Mutating a nanobody against a bacterial cupin

An arginine, flanked in sequence by a tyrosine and a tryptophan, sits on a strand of our target, a cupin from Enterobacterales. The binder facing it is a 126-residue nanobody. All structures and binding outcomes here come from a computer model, and none is measured in an experiment.

Target: MYRDIYFFDGRSVIRNFQDEYDNLVTFGFMVKGKYRWLAETTEHFRIYSGEAYFIIEGKRTLVQSGDEIIVPKNLTFEVEVTEHLDYRCFYD

Starting nanobody: QVQLQESGGGLVQAGGSLRLSCAASGGTEDIKNNAWFRQAPGKAREFAAGIAGEFGITDYEDSVKGRFTISRDNAKNTMYLQMNSLKPEDTAVYYCAADNFFIMPQQRRKDLYDYWGKGTQVTVSS

Computed backbone of the complex, before any changes:
């Protein structure tokens, strides 16, 4: 079930849904650029299309279509998007 | 390396106004976000106002909304905080901060800012 949509300065958009078990699922899109956030809960990214590097605790990891990456709770991380990123995010 | 310098602090009576400036130098072309944080005596450093992104999206903490106005002059690499209708509870050290990443919607989080000024004291007497 669709819940809401947020636009962030033309660089990112997210759409929030509930799955069949009432869990929050975010469908997100990020244009090319550099992003930094704090993971307030553990975040599970699944990449549908595009290309980015996640920088987590200093480790730079390439992600592409079909890849999954997990950002542990309470870590600040960076995302360097090199090709506009279409993803889903799941939360613990 | 980006360096930030605040100015414009001082002593003012309640109901008065001050304008703070934050001058940036050294590699300023990559700055994406600017903010003012403030630290009252015995309290944590807290977000007051921010301006972010190419379009200058502003954000204000509730207690200053309508009284404070943040602005940015990119030609001078300077950010301003116009503070009107000042109250004794606005008394704090005001710090300017800057960062090179897109951090929305978490622009109120101090731990996402890499560059900080040394602070300027604002004292509002009753």
């Amino acid at each position: 079930m669709y819940r809401d949509i947020y636009f962030f300065d033309g660089r990112s958009v997210i759409r929030n849904f509930q799955d069949e078990y009432d869990n929050l699922v975010t469908f997100g899109f990020m244009v090319k650029g550099k992003y930094r956030w704090l993971a307030e809960t553990t975040e599970h990214f699944r990449i549908y299309s595009g290309e980015a590097y996640f920088i987590i605790e200093g480790k730079r990891t390439l992600v592409q279509s079909g890849d999954e990456i997990i950002v542990p709770k309470n870590l600040t991380f960076e995302v360097e998007v090199t090709e506009h990123l279409d993803y889903r995010c799941f939360y613990d | 390396q980006v360096q930030l310098q605040e100015s414009g602090g001082g002593l003012v009576q309640a109901g008065g106004s001050l304008r703070l400036s934050c001058a940036a130098s050294g590699g300023t072309e990559d700055i994406k976000n600017n903010a003012w944080f403030r630290q009252a005596p015995g309290k944590a450093r807290e977000f007051a106002a921010g301006i972010a992104g190419e379009f200058g999206i502003t954000d204000y903490e509730d207690s200053v909304k309508g009284r404070f106005t943040i602005s940015r002059d990119n030609a001078k690499n300077t950010m301003y905080l116009q503070m009107n209708s000042l109250k004794p509870e606005d008394t704090a050290v005001y710090y300017c901060a800057a960062d090179n990443f897109f951090i929305m919607p978490q622009q109120r989080r101090k731990d996402l800012y890499d560059y900080w000024g040394k602070g300027t004291q604002v004292t509002v007497s009753s």

Numbering runs sequentially along each chain, without an antibody scheme, and that arginine is Arg36. Initially, the binder's CDR3 loop lies along target Lys34 to Leu38, with binder Asp99 and Asp114 forming salt bridges to Arg36. CDR2 and CDR3 also meet a target loop carrying Phe8, Asp9 and Arg11. Each variant is built on the best design so far, called the reference.

1. Consider p.Phe101Gln in CDR3. Relative to the starting reference, predicted affinity is sharply lowered. The phenylalanine rests against target Lys34, Tyr35, Arg36 and Glu78, whereas with glutamine the binder cannot be placed reliably. A flexible amide probably substitutes poorly for a broad ring here.

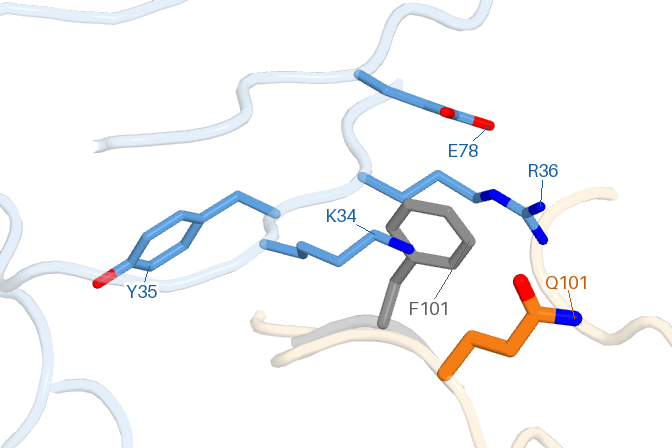
The p.Phe101Gln site, with the old side chain gray, the new one orange, and target Lys34, Tyr35, Arg36 and Glu78 blue. In every panel, a dashed line is a polar contact in that particular model; the discussion ignores those that don't recur across predictions.

2. The CDR3 mutation p.Leu112Ile greatly weakens predicted binding. Leucine contacts target Arg36 and Trp37, and its backbone hydrogen-bonds to Arg36. Isoleucine yields no trustworthy arrangement of the complex. The two are equal in size, so branching nearer the backbone may be the difficulty.

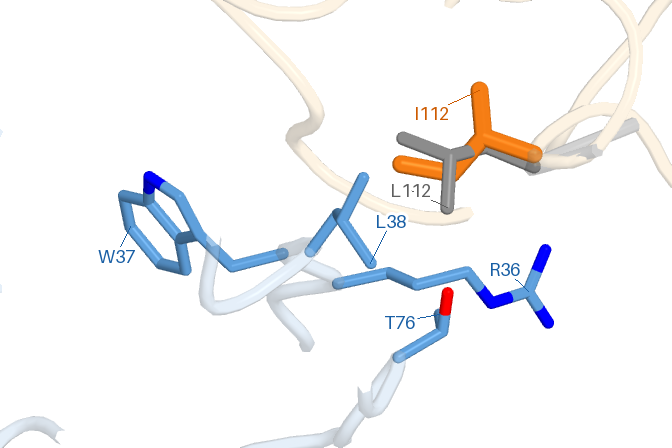
The p.Leu112Ile site with target Arg36, Trp37, Leu38 and Thr76.

3. Together, p.Phe101Ile, p.Ile103Leu and p.Asp111Glu within CDR3 disfavor modelled binding. Ile101 keeps only target Lys34 of the ring's partners, Leu103 just grazes target Arg36, and Glu111 loses a faint contact with target Thr76. Binder Pro105 gains contact with Trp37 and Leu112 with Thr76, but this apparently cannot offset thinner coverage of the strand.

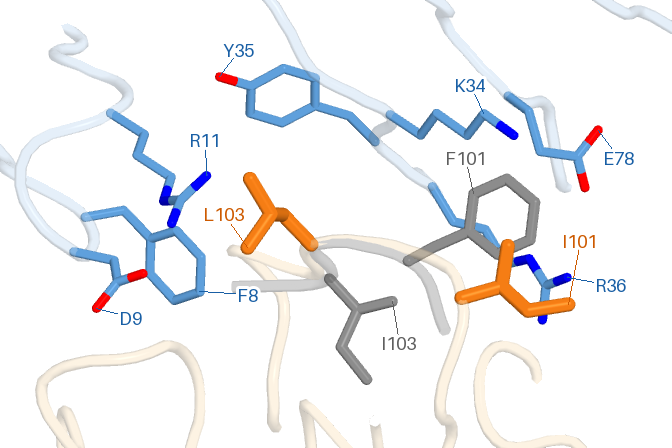
The p.Phe101Ile and p.Ile103Leu sites, with target residues including Lys34, Tyr35, Arg36 and Glu78.

4. Applied to the reference, p.Ile57Tyr in CDR2 favors predicted binding and is carried forward. Isoleucine only brushes target Asp9, and tyrosine makes no consistent target contact in this variant, so the contacts do not explain the gain.

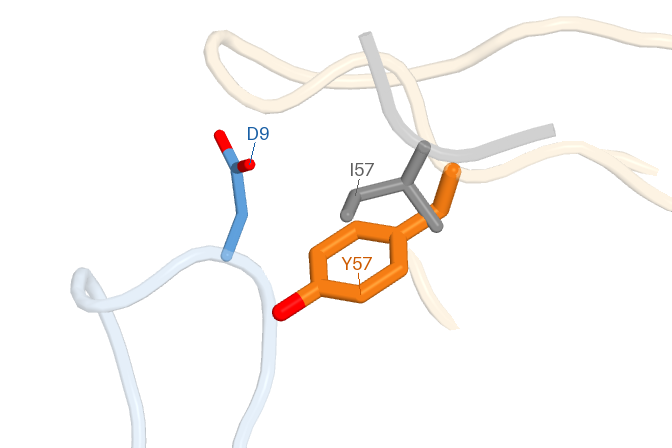
The p.Ile57Tyr site with target Asp9.

5. With p.Phe55Leu and p.Arg109Ile, computed affinity seems about the same, and the reference stands. In CDR2, Leu55 preserves the packing and backbone hydrogen bond with target Asp9. In CDR3, Ile109 still leans on target Leu38 but gives up the salt bridge to Glu40, suggesting that this charge pair is dispensable here.

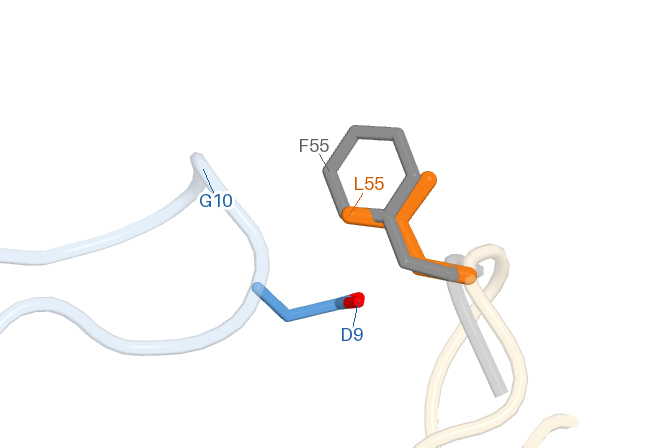
The p.Phe55Leu site with target Asp9 and Gly10.

6. Consider p.Glu54Gln in CDR2 with p.Asp114Leu in CDR3. Predicted affinity falls far below the reference's. Gln54 retains the backbone hydrogen bond to target Asp9, while Leu114 replaces the salt bridge to target Arg36 with simple packing. A bulky hydrophobic group beside that charge may be unfavorable, though neither mutation is tested alone.

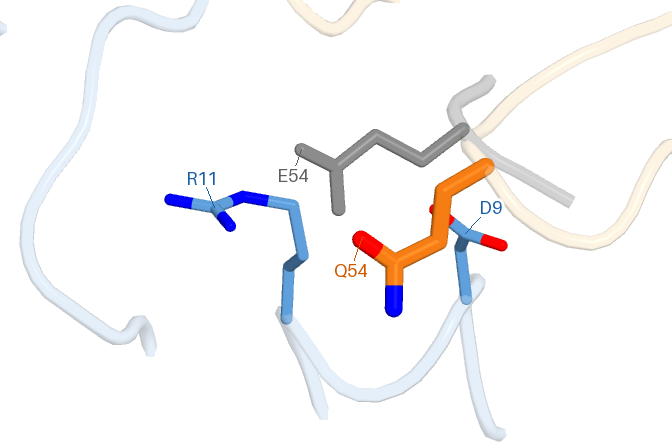
The p.Glu54Gln site with target Asp9 and Arg11.

7. The CDR2 mutation p.Ala52Ser has essentially no effect on predicted binding and is not kept. Alanine scarcely reaches target Asp9, and serine has no lasting target contact, consistent with a small change at the interface's edge.

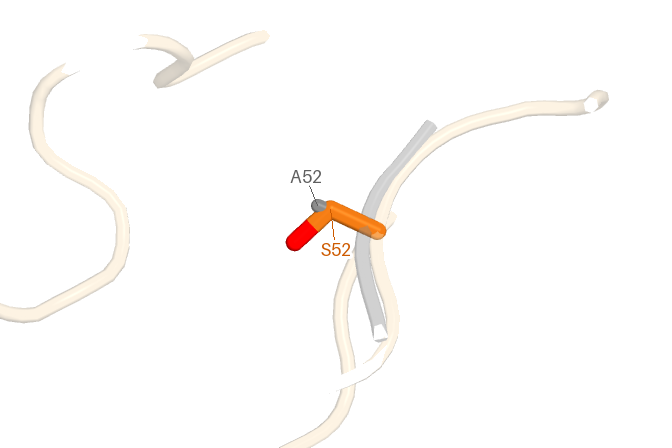
The p.Ala52Ser site, with no target residue near enough to draw.

8. Combining p.Lys32Asp, p.Phe101Tyr and p.Met104Val within the binding loops favors modelled binding, and all three join the reference. In CDR1, Asp32 forms a salt bridge with target Arg11, where lysine had no stable partner. Tyr101 retains the ring's contacts, and Val104 preserves methionine's packing against target Phe8 and backbone hydrogen bond to Trp37. The new charge pair is a plausible contributor, but its share cannot be separated.

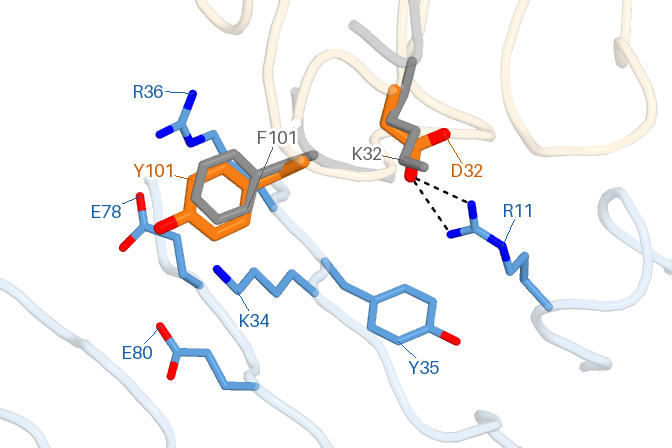
The p.Phe101Tyr and p.Lys32Asp sites with target Arg11, Lys34, Tyr35, Arg36, Glu78 and Glu80.

9. Applied to the reference, p.Phe102Asn and p.Pro105Asp in CDR3 strongly disfavor predicted binding. Phe102 contacts target Phe8, Asp9, Arg11 and Tyr35 while pairing its backbone with Lys34 and Arg36, and Pro105 also meets Phe8. The variant has no dependable docked position. Making both residues polar, and losing proline's rigidity, may unsettle the loop, but the blame cannot be divided.

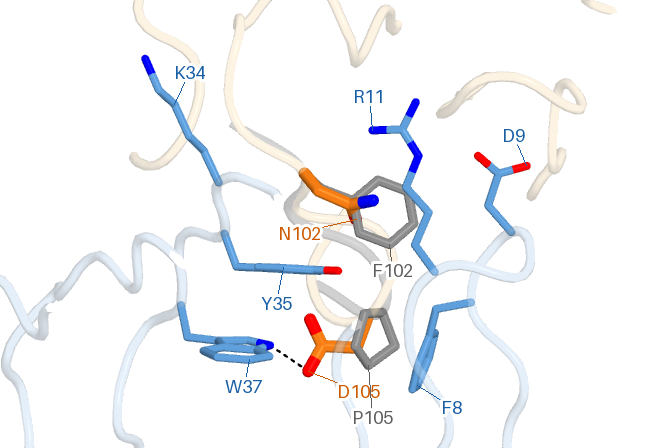
The p.Phe102Asn and p.Pro105Asp sites, with target residues including Phe8, Arg11, Tyr35 and Trp37.

10. The p.Gly56Arg variant's computed affinity appears to match that of the reference, which stays. At this CDR2 position, glycine and arginine alike only skim target Asp9, and the added positive charge forms no salt bridge.

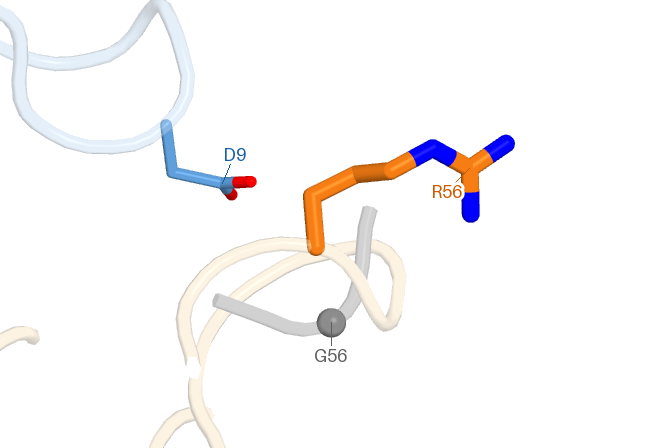
The p.Gly56Arg site with target Asp9.

11. Consider p.Phe102Asn with p.Asp114Ser. Predicted affinity is raised, and this becomes the reference. Asn102 releases target Phe8 and Asp9 but keeps Arg11, Tyr35 and the backbone hydrogen bonds to Lys34 and Arg36. Ser114 hardly reaches Arg36. Target Asp9 loses binder Glu54 and Phe55 and gains Val104. These changes, mostly losses, do not readily explain the improvement, but they show that the ring at 102 and the salt bridge from 114 can be spared together.

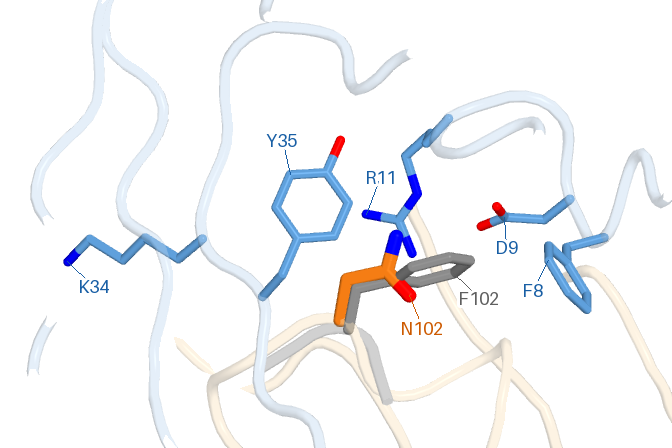
The p.Phe102Asn site with target Phe8, Asp9, Arg11, Lys34 and Tyr35.

12. Pairing p.Asn102Phe with p.Val104His severely weakens modelled binding. Phe102 recovers its earlier contacts, and His104 touches target Phe8 and Trp37 instead of Phe8 and Asp9. The binder shifts: its Glu54 and Phe55 return to Asp9, Tyr57 loses the contacts it has by now made with Phe8 and Asp9, and Ile103 leaves Arg36. Histidine may fit poorly, although phenylalanine could also be less suitable alongside Ser114.

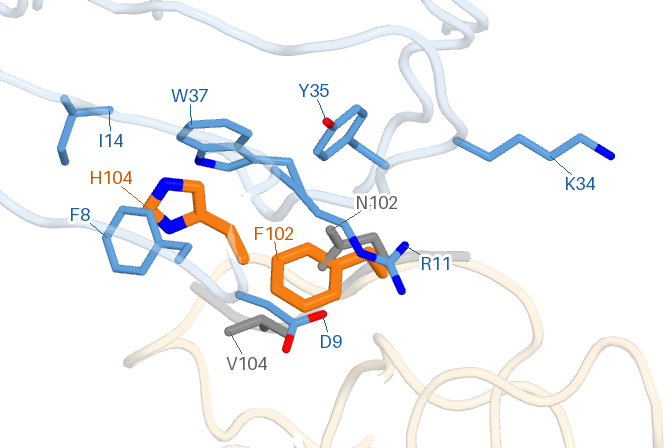
The p.Asn102Phe and p.Val104His sites, with target residues including Phe8, Asp9, Tyr35 and Trp37.

13. Introducing p.Ala52Ser, p.Pro105Asp and p.Gln107Phe within the binding loops heavily disfavors predicted binding. Ser52 gains a hydrogen bond to target Asp9, and position 107 remains unengaged. Proline lies against target Phe8 and Trp37, but aspartate retains only Phe8. Binder Tyr57 leaves Phe8, Leu112 leaves Arg36, and Asp32 approaches the like-charged target Asp9. Charge repulsion and poorer packing could both contribute.

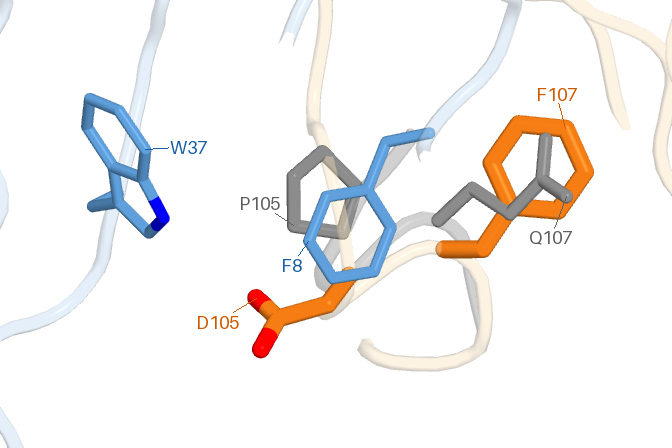
The p.Pro105Asp and p.Gln107Phe sites with target Phe8 and Trp37.

14. Applied to the reference, p.Asn33Pro in CDR1 strongly disfavors computed binding. Neither residue engages the target steadily, yet the binder moves. Its Asp32 loses the salt bridge to target Arg11, Asn102 also leaves Arg11, and Val104 leaves Asp9, while new contacts form with target Gly10, Lys34 and Leu38. Proline's constrained backbone probably displaces the neighboring aspartate.

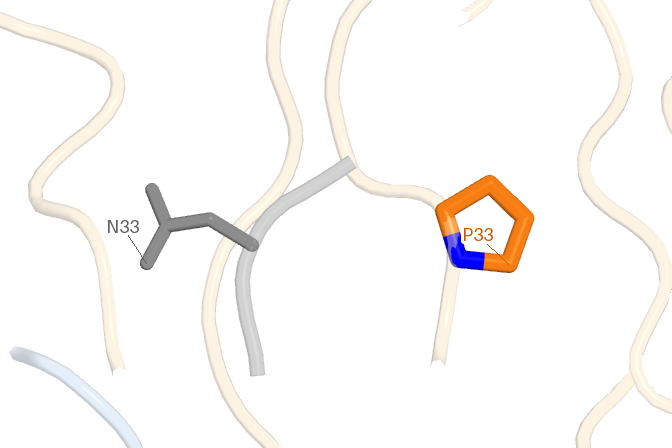
The p.Asn33Pro site, with the old binder overlaid on the new pose and no target residue near enough to draw.

15. With p.Ala52Ser, p.Pro105Asp and p.Arg108His, predicted affinity looks far lower than the reference's. Ser52 trades a glancing contact with target Arg11 for one with Asp9, and position 108 stays unengaged. Asp105 loses target Trp37 and only grazes Phe8. Among other rearrangements, binder Tyr57 again leaves Phe8 and Asp32 again nears Asp9. Since p.Ala52Ser alone is neutral on an earlier reference, suspicion falls on placing aspartate beside the aromatic rings.

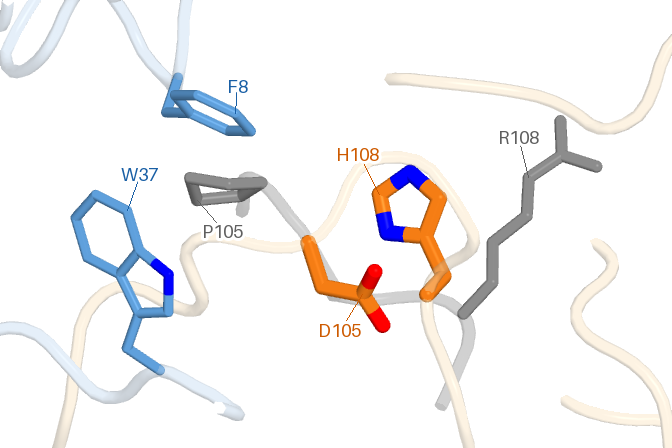
The p.Pro105Asp and p.Arg108His sites with target Phe8 and Trp37.

16. Consider p.Tyr101Trp, p.Pro105Tyr and p.Leu112Met. Relative to the reference, modelled affinity is greatly lowered. Trp101 keeps tyrosine's packing partners but touches target Glu80 without the hydrogen bond that Tyr101 makes in the reference. Tyr105 exchanges target Trp37 for Ile14, Met112 exchanges target Thr76 for Trp37, and binder Arg109 lifts off Leu38. The larger rings may crowd CDR3, though no single cause is isolated.

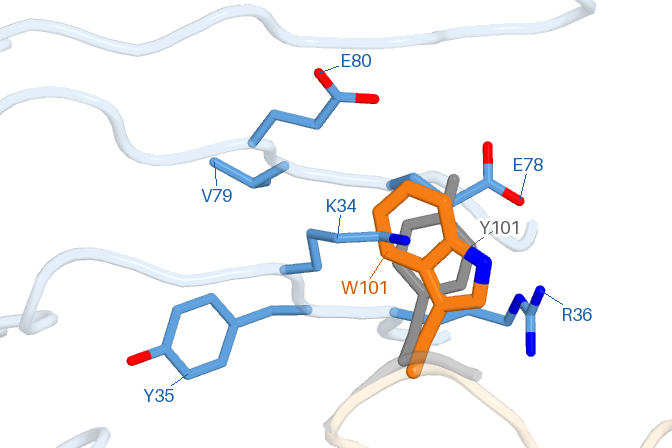
The p.Tyr101Trp site with target Lys34, Tyr35, Arg36, Glu78, Val79 and Glu80.

The best design is variant 11, carrying p.Lys32Asp, p.Ile57Tyr, p.Phe101Tyr, p.Phe102Asn, p.Met104Val and p.Asp114Ser. It is predicted to bind far better than the starting nanobody, and its interface is modelled with confidence.

Final nanobody: QVQLQESGGGLVQAGGSLRLSCAASGGTEDIDNNAWFRQAPGKAREFAAGIAGEFGYTDYEDSVKGRFTISRDNAKNTMYLQMNSLKPEDTAVYYCAADNYNIVPQQRRKDLYSYWGKGTQVTVSS

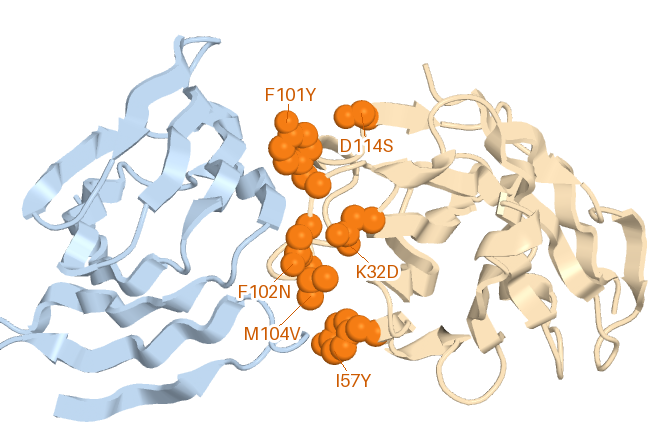
The final complex, with the target pale blue, the binder pale orange and side chains that differ from the start as orange spheres.

So what does this cupin want? The predictions favor a CDR3 that follows the target's Lys34 to Leu38 strand. At binder position 101 they favor phenylalanine or tyrosine, the latter able to hydrogen-bond to target Glu80. Position 102 supplies backbone pairing, which asparagine can maintain. Around target Arg36, the best design keeps acidic Asp99 and hydrophobic Ile103 and Leu112, with a small serine at 114.

Compact, nonpolar Val104 and Pro105 appear to suit the patch around target Phe8 and Trp37. Binder Asp32 answers target Arg11, Tyr57 covers Phe8 and Asp9, and Gln106 and Arg109 meet Leu38. The predictions argue directly against glutamine at 101, isoleucine at 112 and proline at 33. More tentatively, because these appear only in combinations, they discourage isoleucine or tryptophan at 101, histidine at 104, aspartate or tyrosine at 105, and leucine at 114.